# Mutations in a minibinder against a MarR family regulator

The target was a MarR family DNA-binding transcriptional regulator from Eubacteriales.

Target sequence: MLPILSYVQHYKKYHAARFEVASVQYGLNQLEIDILLFLHNNPDCRTASDICRYRGLAKSNVSAAVERLRARGVLTVSPAPDNRRQRLLGFAPDALPMVAVLADIQRCSLEPLFAGFTAQEQQTLQDYLRRMDANLLRELNKE

Starting binder sequence: MSYRELRRVLFRVARMAARMAKKVKDKFERPLLRVLSAVARAEARKLGPGSSPSYLRSALNRFIRMVSIMKRRSKDPEARRVYAEMLRALRRLQ

Modelled complex:
Amino acid sequence: MLPILSYVQHYKKYHAARFEVASVQYGLNQLEIDILLFLHNNPDCRTASDICRYRGLAKSNVSAAVERLRARGVLTVSPAPDNRRQRLLGFAPDALPMVAVLADIQRCSLEPLFAGFTAQEQQTLQDYLRRMDANLLRELNKE
Amino acid sequence: MSYRELRRVLFRVARMAARMAKKVKDKFERPLLRVLSAVARAEARKLGPGSSPSYLRSALNRFIRMVSIMKRRSKDPEARRVYAEMLRALRRLQ
Repeated sequence: MLPILSYVQHYKKYHAARFEVASVQYGLNQLEIDILLFLHNNPDCRTASDICRYRGLAKSNVSAAVERLRARGVLTVSPAPDNRRQRLLGFAPDALPMVAVLADIQRCSLEPLFAGFTAQEQQTLQDYLRRMDANLLRELNKE
Repeated sequence: MSYRELRRVLFRVARMAARMAKKVKDKFERPLLRVLSAVARAEARKLGPGSSPSYLRSALNRFIRMVSIMKRRSKDPEARRVYAEMLRALRRLQ
């Protein structure tokens, strides 16, 4: 099996396991956790459409999850300053401690994956993955 | 069970989790113990005479599930004993 395919399978399982306790602690399902982490890690991506595009997720599932998070008071929705049809997602102030915990879990979960790598090797790998992901997004958008 | 009984147990769980977080060697388990402590303390502070019996049951069951998962996943023998003690205290209220 190609290493990238094996890595994807193993990482998916690893990621889900790392968030199992937090899912129960905060009453969040995996899609909700993924949405919150995406918004946290991508401050320039502030719409449900951005989430769908960059995560490859179905629009109906994302829309329902965003609404649940909004109704709970975790996410806020506001009109964009220069486009009143566009809805920008943000974090409610009371949710920031929870988002910080989720982000910390993610950061701690990634550290062991770089064991044995130099700082330069880590940077090079991140650059290559960013380039591969850009190519992948172009392929997904050909639909 | 009364809200006072659950509140007392949750404050105890919070203290036990905070103490264990200082001792556990696994750097990934430590943050989960800190979160358990914070969540248990926050829940305990919210309980009062207005807490419905169904809410108290739901909260109790949530903490039993949470600690059960943490115990199952832990490889630290002392932490596993602490989780077992937490579960005994929580389950007495079932």

All structures and binding changes were computed rather than measured, and reflect how a structure prediction model judged each variant's interface.

## 1. R73Y

The binder mutation R73Y was predicted to destabilize the complex relative to the starting design, the initial baseline. Arg73, on binder helix 3, had formed a salt bridge with target Glu20. The candidate could not be placed reliably, but a neutral tyrosine presumably forfeited that charge pairing.

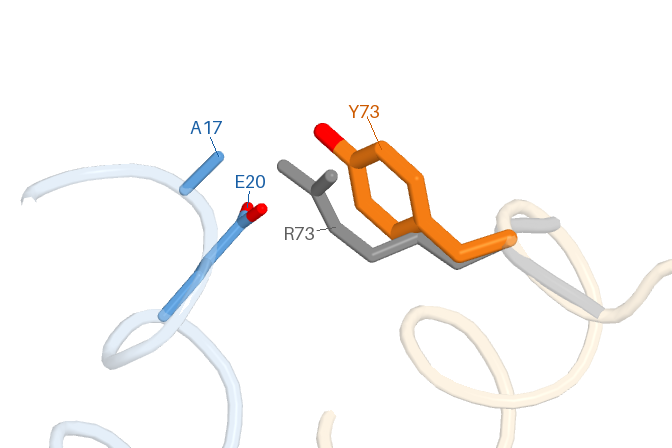
R73Y overlaid on the baseline pose, with the old side chain gray, the new one orange, and target Ala17 and Glu20 blue. The close-ups each come from a single predicted structure, whose polar contacts are dashed; the text counts only contacts that most of the models share.

## 2. R72T

R72T also lowered the predicted stability of the complex. Binder Arg72 had made a second salt bridge to target Glu20, which the short, uncharged threonine could not reproduce. That loss may have mattered in the starting arrangement, although no dependable pose emerged.

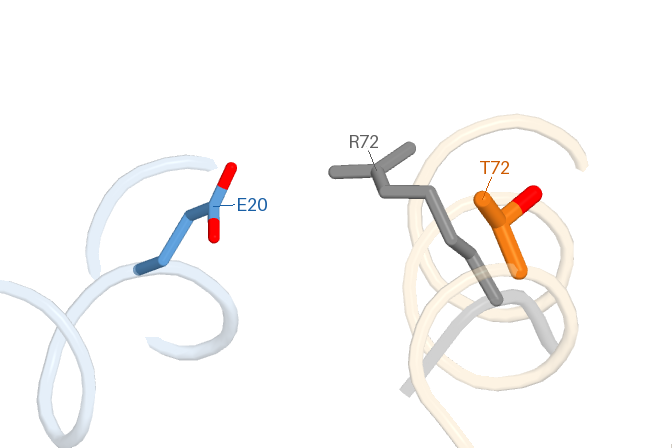
R72T beside target Glu20.

## 3. V35M+M70F+R72I

Together, V35M+M70F+R72I were predicted to destabilize the complex. Val35, on binder helix 2, had rested against target Gln25, Tyr26 and Val101, and binder Met70 against target Val21. Both side chains grew while the Arg72 charge disappeared, and the uncertain structure could not distinguish these effects.

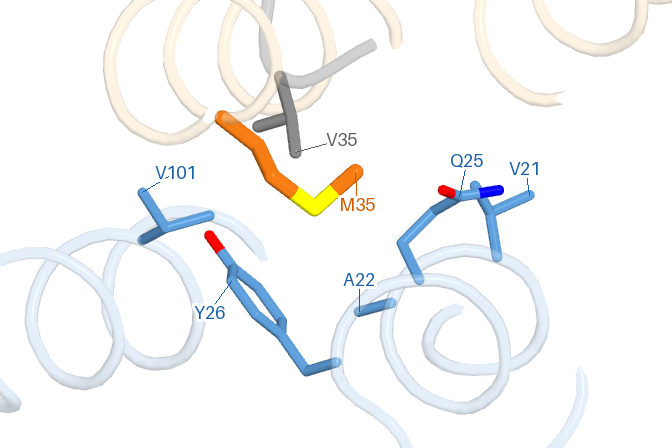
V35M among target Val21, Ala22, Gln25, Tyr26 and Val101.

## 4. V35I

With V35I alone, the modelled complex was less stable. Isoleucine added just one carbon at the position facing target Gln25, Tyr26 and Val101. Space there may have been limited, though the candidate's placement was unresolved.

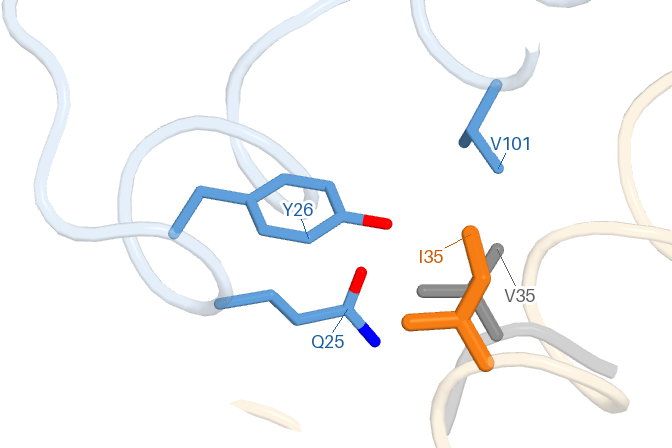
V35I with target Gln25, Tyr26 and Val101.

## 5. K27H+L32V+M70Q

Destabilization was predicted for K27H+L32V+M70Q. Binder Lys27 had only grazed target Glu111, whereas binder Leu32 and Met70 had both covered target Val21. Shortening one and making the other polar might have eroded this hydrophobic contact, but no reliable pose showed it.

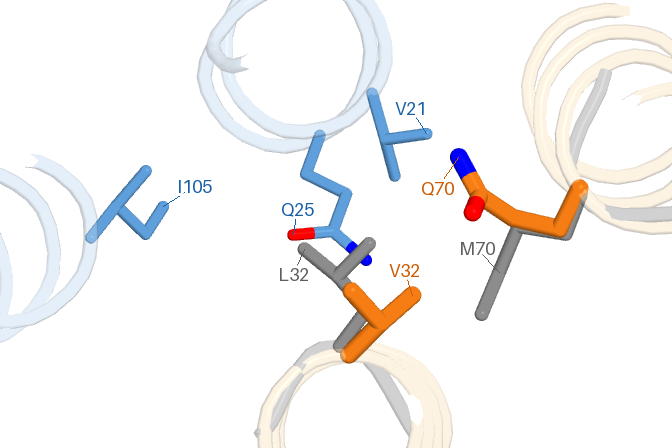
L32V and M70Q overlaid on the baseline pose near target Val21, Gln25 and Ile105.

## 6. P31F

P31F was predicted to stabilize the complex greatly and became the baseline. Pro31, on binder helix 2, had made no persistent target contact, whereas phenylalanine lay against target Val101, Asp104 and Ile105. The ring probably buried nonpolar surface, and removing proline may also have favored the helix.

Elsewhere, binder Val39 gained contact with target Gln25, and binder Arg62 with target Val24 and Gln25. Binder Val35 left target Gln25 and Tyr26, and binder Met70 left target Val21.

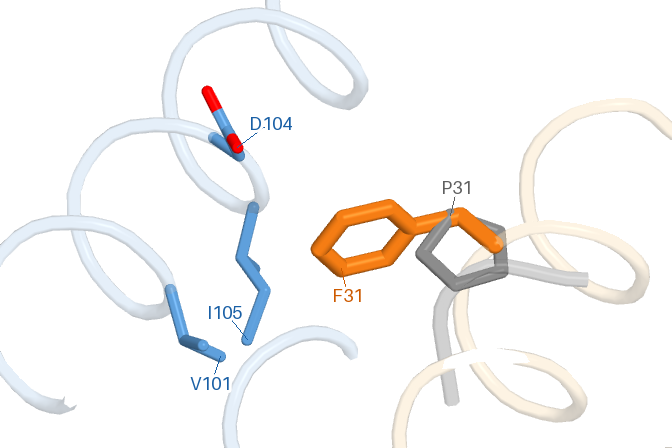
P31F with target Val101, Asp104 and Ile105.

## 7. F28E+V39T+R62F

Against this new baseline, F28E+V39T+R62F was predicted to be strongly destabilizing. Binder Phe28 had leaned on target Arg18 and Ile105, while binder Val39 and Arg62 had met target Gln25. With both patches altered and no trustworthy pose, the loss could not be assigned to one mutation.

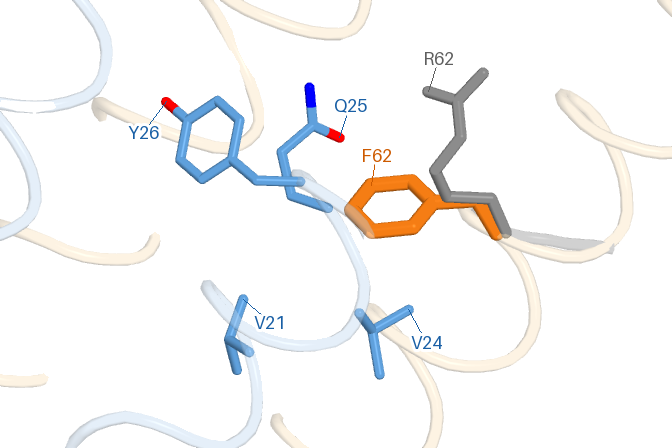
R62F overlaid on the baseline pose near target Val21, Val24, Gln25 and Tyr26.

## 8. R62Y

R62Y by itself sharply reduced predicted stability. Arg62, on binder helix 3, had lain along target Val24 and Gln25. A rigid ring may have been a poor substitute for its long, flexible chain, although the new geometry was uncertain.

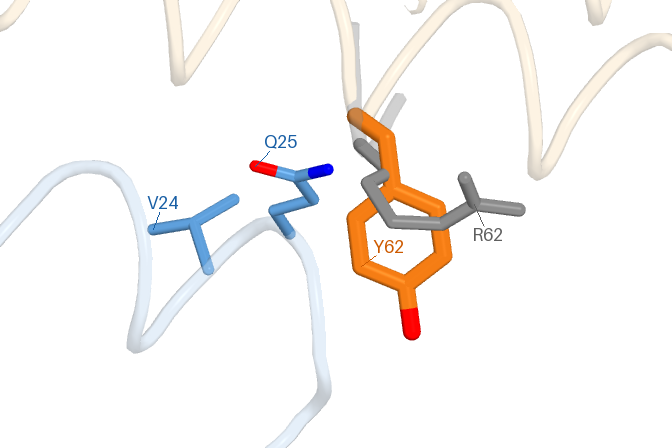
R62Y beside target Val24 and Gln25.

## 9. R62V

A large destabilization was also predicted for R62V. Valine scarcely reached target Val24 and Gln25, and binder Val35 lost contact with target Val101. Alongside the tyrosine result, this suggested that the position needed arginine's combination of reach, flexibility and polarity.

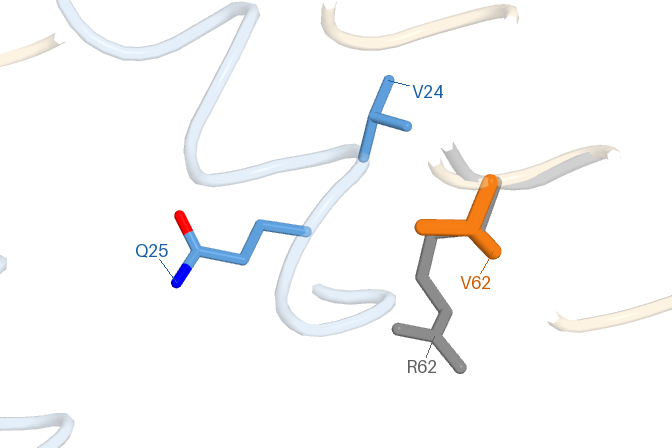
R62V beside target Val24 and Gln25.

## 10. F28P+R62I+R72S

The candidate F28P+R62I+R72S was predicted to destabilize the complex severely. It removed the binder's aromatic contact with target Arg18 and Ile105, its arginine along Val24 and Gln25, and a salt bridge to Glu20. No credible arrangement emerged to separate these losses.

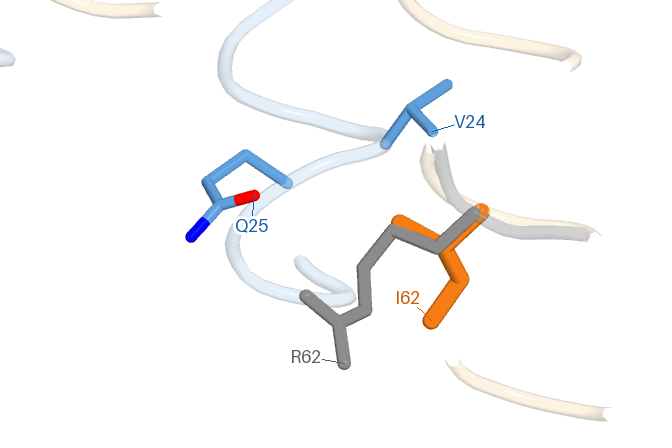
R62I overlaid on the baseline pose near target Val24 and Gln25.

## 11. M1G

M1G left predicted stability essentially unchanged and was not carried forward. Neither methionine nor glycine made lasting target contact from this terminal loop of the binder, consistent with a position outside the interface.

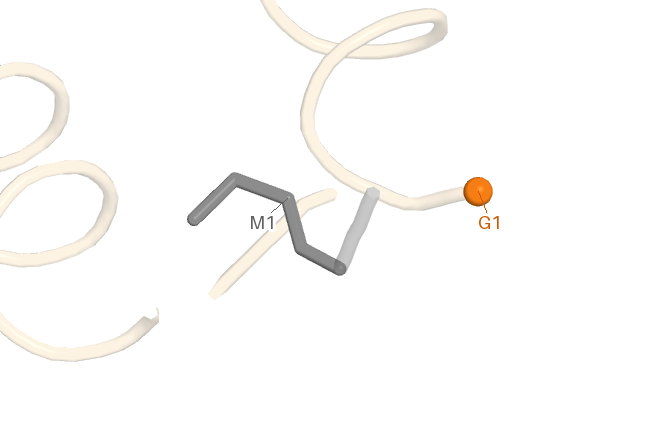
M1G, with the old binder overlaid on the new pose and no target residue near enough to draw.

## 12. F28K+F31W+V35L

Predicted stability fell steeply with F28K+F31W+V35L. The three original residues on binder helix 2 had together covered target Arg18, Val101, Asp104 and Ile105. Repulsion between lysine and target Arg18, or crowding by the larger tryptophan and leucine, was plausible, but the pose was too uncertain to tell.

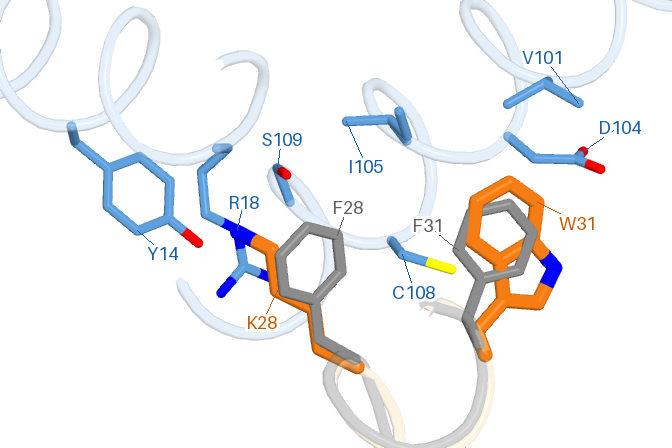
F31W and F28K overlaid on the baseline pose, with target residues including Arg18, Val101, Asp104 and Ile105.

## 13. F31Y+V39I+I69L

F31Y+V39I+I69L was predicted to destabilize the complex substantially. Binder Tyr31 kept the phenylalanine's contacts and added a hydrogen bond to target Asp104, and binder Ile39 still met target Gln25. Binder Leu69 retained target Glu20 but lost Val21, which binder Met70 now touched. These modest differences did not explain so large a decline.

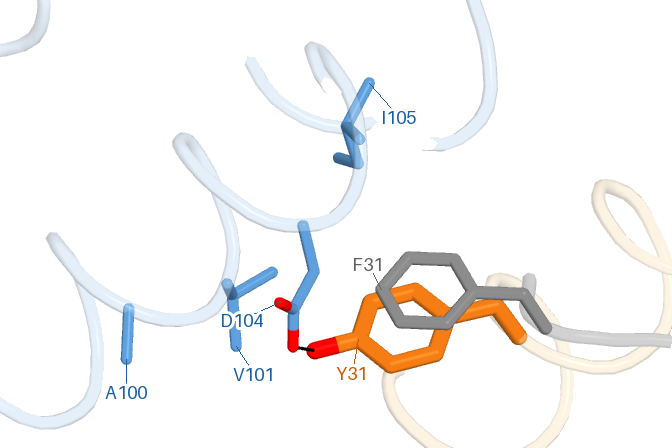
F31Y with target Ala100, Val101, Asp104 and Ile105.

## 14. F31A+R72L+R73K

A much less stable complex was predicted for F31A+R72L+R73K. Binder Ala31 only brushed target Asp104 and Cys108, and binder Leu72 had no steady partner. Binder Lys73 preserved the salt bridge to target Glu20 and hydrogen-bonded to the backbone of target Ala17.

Binder Phe28 gained target Cys108 and Ser109, and binder Leu32 gained target Ile105. These additions apparently could not offset the combined loss of the ring and the Arg72 salt bridge.

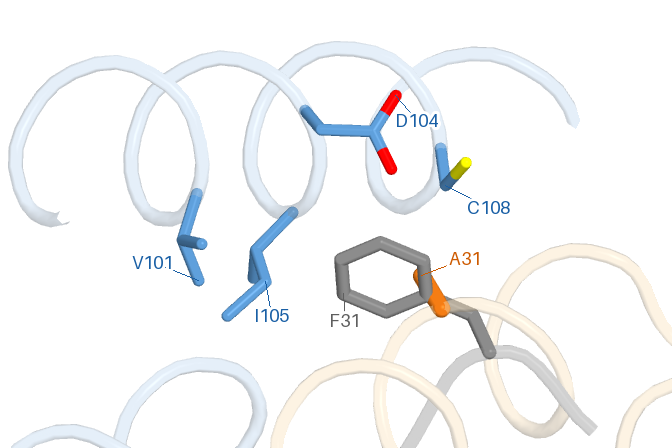
F31A with target Val101, Asp104, Ile105 and Cys108.

## 15. F28A

On its own, F28A was predicted to destabilize the complex greatly. No reliable pose was found, but a methyl group could hardly span target Arg18 and Ile105 as the ring had. The baseline's particular arrangement seemed to depend on that contact.

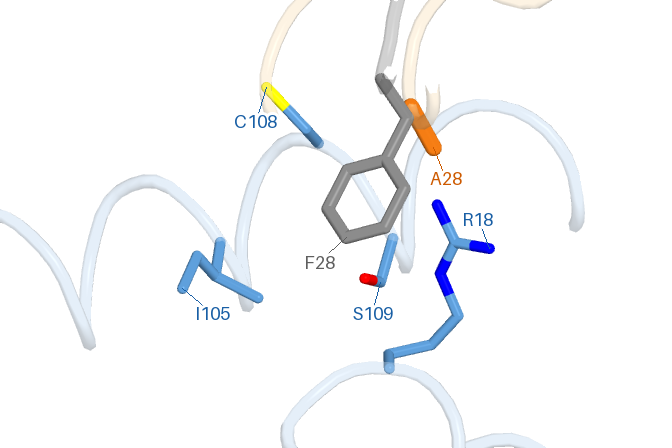
F28A with target Arg18, Ile105, Cys108 and Ser109.

## 16. F28E

F28E likewise brought a large predicted destabilization, with the binder's placement left in doubt. Glutamate could in principle pair with target Arg18, but it probably could not replace the ring's nonpolar contact with target Ile105 in this arrangement.

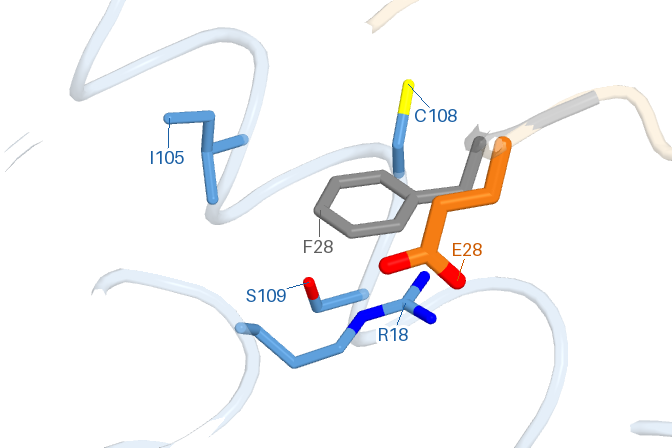
F28E overlaid on the baseline pose near target Arg18, Ile105, Cys108 and Ser109.

## 17. F28G+I69M+R72E

F28G+I69M+R72E was predicted to stabilize the complex and became the baseline, with P31F retained. The pose shifted. Binder Gly28 only skimmed target Arg18, while binder Phe31 left target Asp104 and gained Arg18, Cys108 and Ser109. Binder Met69 kept isoleucine's contacts with target Glu20 and Val21, whereas binder Glu72 lost the salt bridge and found no lasting partner. Binder Val35 and Arg62 parted from target Val101 and Val24, respectively.

Phe31 appeared to inherit part of the role of Phe28, which might explain why losing that ring was tolerated here. No single mutation could be credited with the gain.

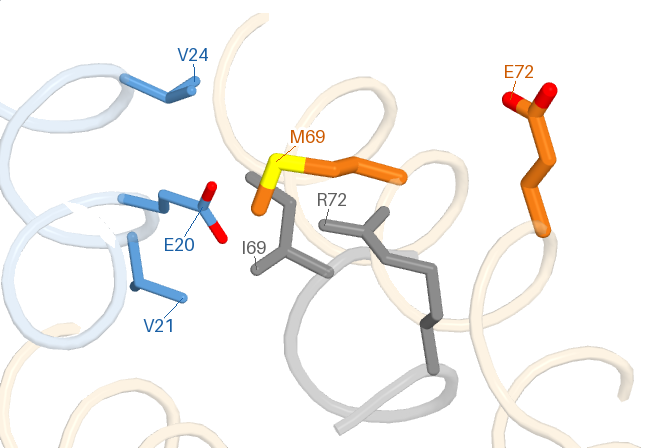
I69M and R72E with target Glu20, Val21 and Val24.

## 18. F31S+V35A+M66V

For F31S+V35A+M66V, the prediction was a strong destabilization. Binder Phe31 had covered target Arg18, Ile105, Cys108 and Ser109; binder Val35, target Val21 and Ile105; and binder Met66, target Val21, Val24 and Gln25. Shrinking all three probably removed much of the hydrophobic interface, although no dependable structure was obtained.

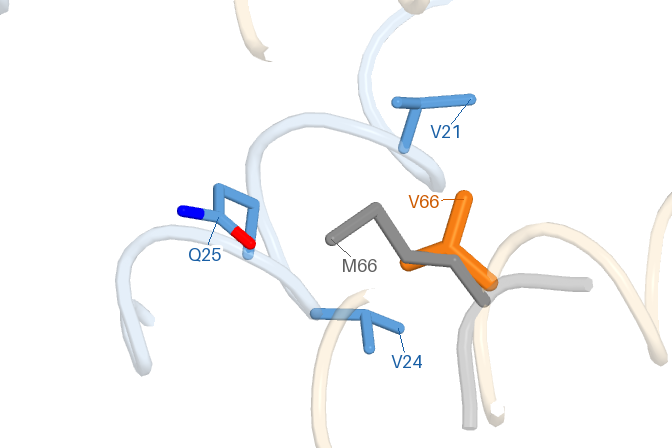
M66V with target Val21, Val24 and Gln25.

## The resulting design and the target's preferences

The best design was candidate 17, carrying F28G+P31F+I69M+R72E. Its interface was modelled confidently, and its complex was predicted to be far more stable than the starting one.

Final binder sequence: MSYRELRRVLFRVARMAARMAKKVKDKGERFLLRVLSAVARAEARKLGPGSSPSYLRSALNRFIRMVSMMKERSKDPEARRVYAEMLRALRRLQ

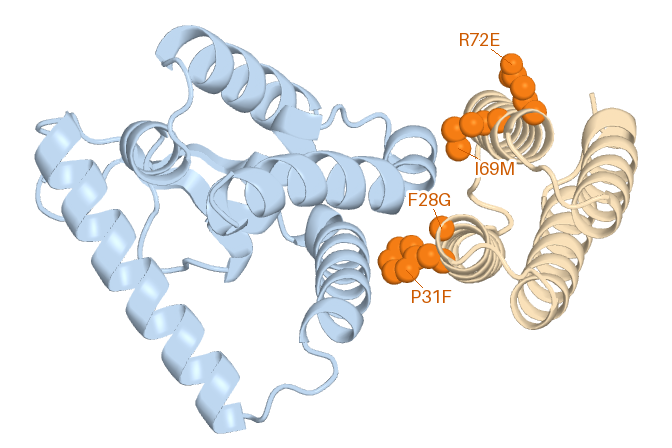
The final complex, with the target pale blue, the binder pale orange and side chains that differ from the start as orange spheres.

The predictions favored a hydrophobic center built on binder Phe31, set against target Arg18, Ile105, Cys108 and Ser109. Beside it, the nonpolar binder residues Leu32, Val35, Met66 and Met69 surrounded target Val21, and binder Arg65 lay against target Val24.

They also favored long polar side chains: binder Arg73 paired with target Glu20, while binder Arg62 and Glu43 hydrogen-bonded to target Gln25, which binder Val39 and Phe63 flanked.

Tyrosine or valine at binder position 62, tyrosine at 73 and isoleucine at 35 were each disfavored, as was every combination that replaced Phe31. Removing binder Phe28 or Arg72 was favorable only in the combination that shifted the pose, so the predictions supported keeping such contacts unless the rest of the interface could compensate.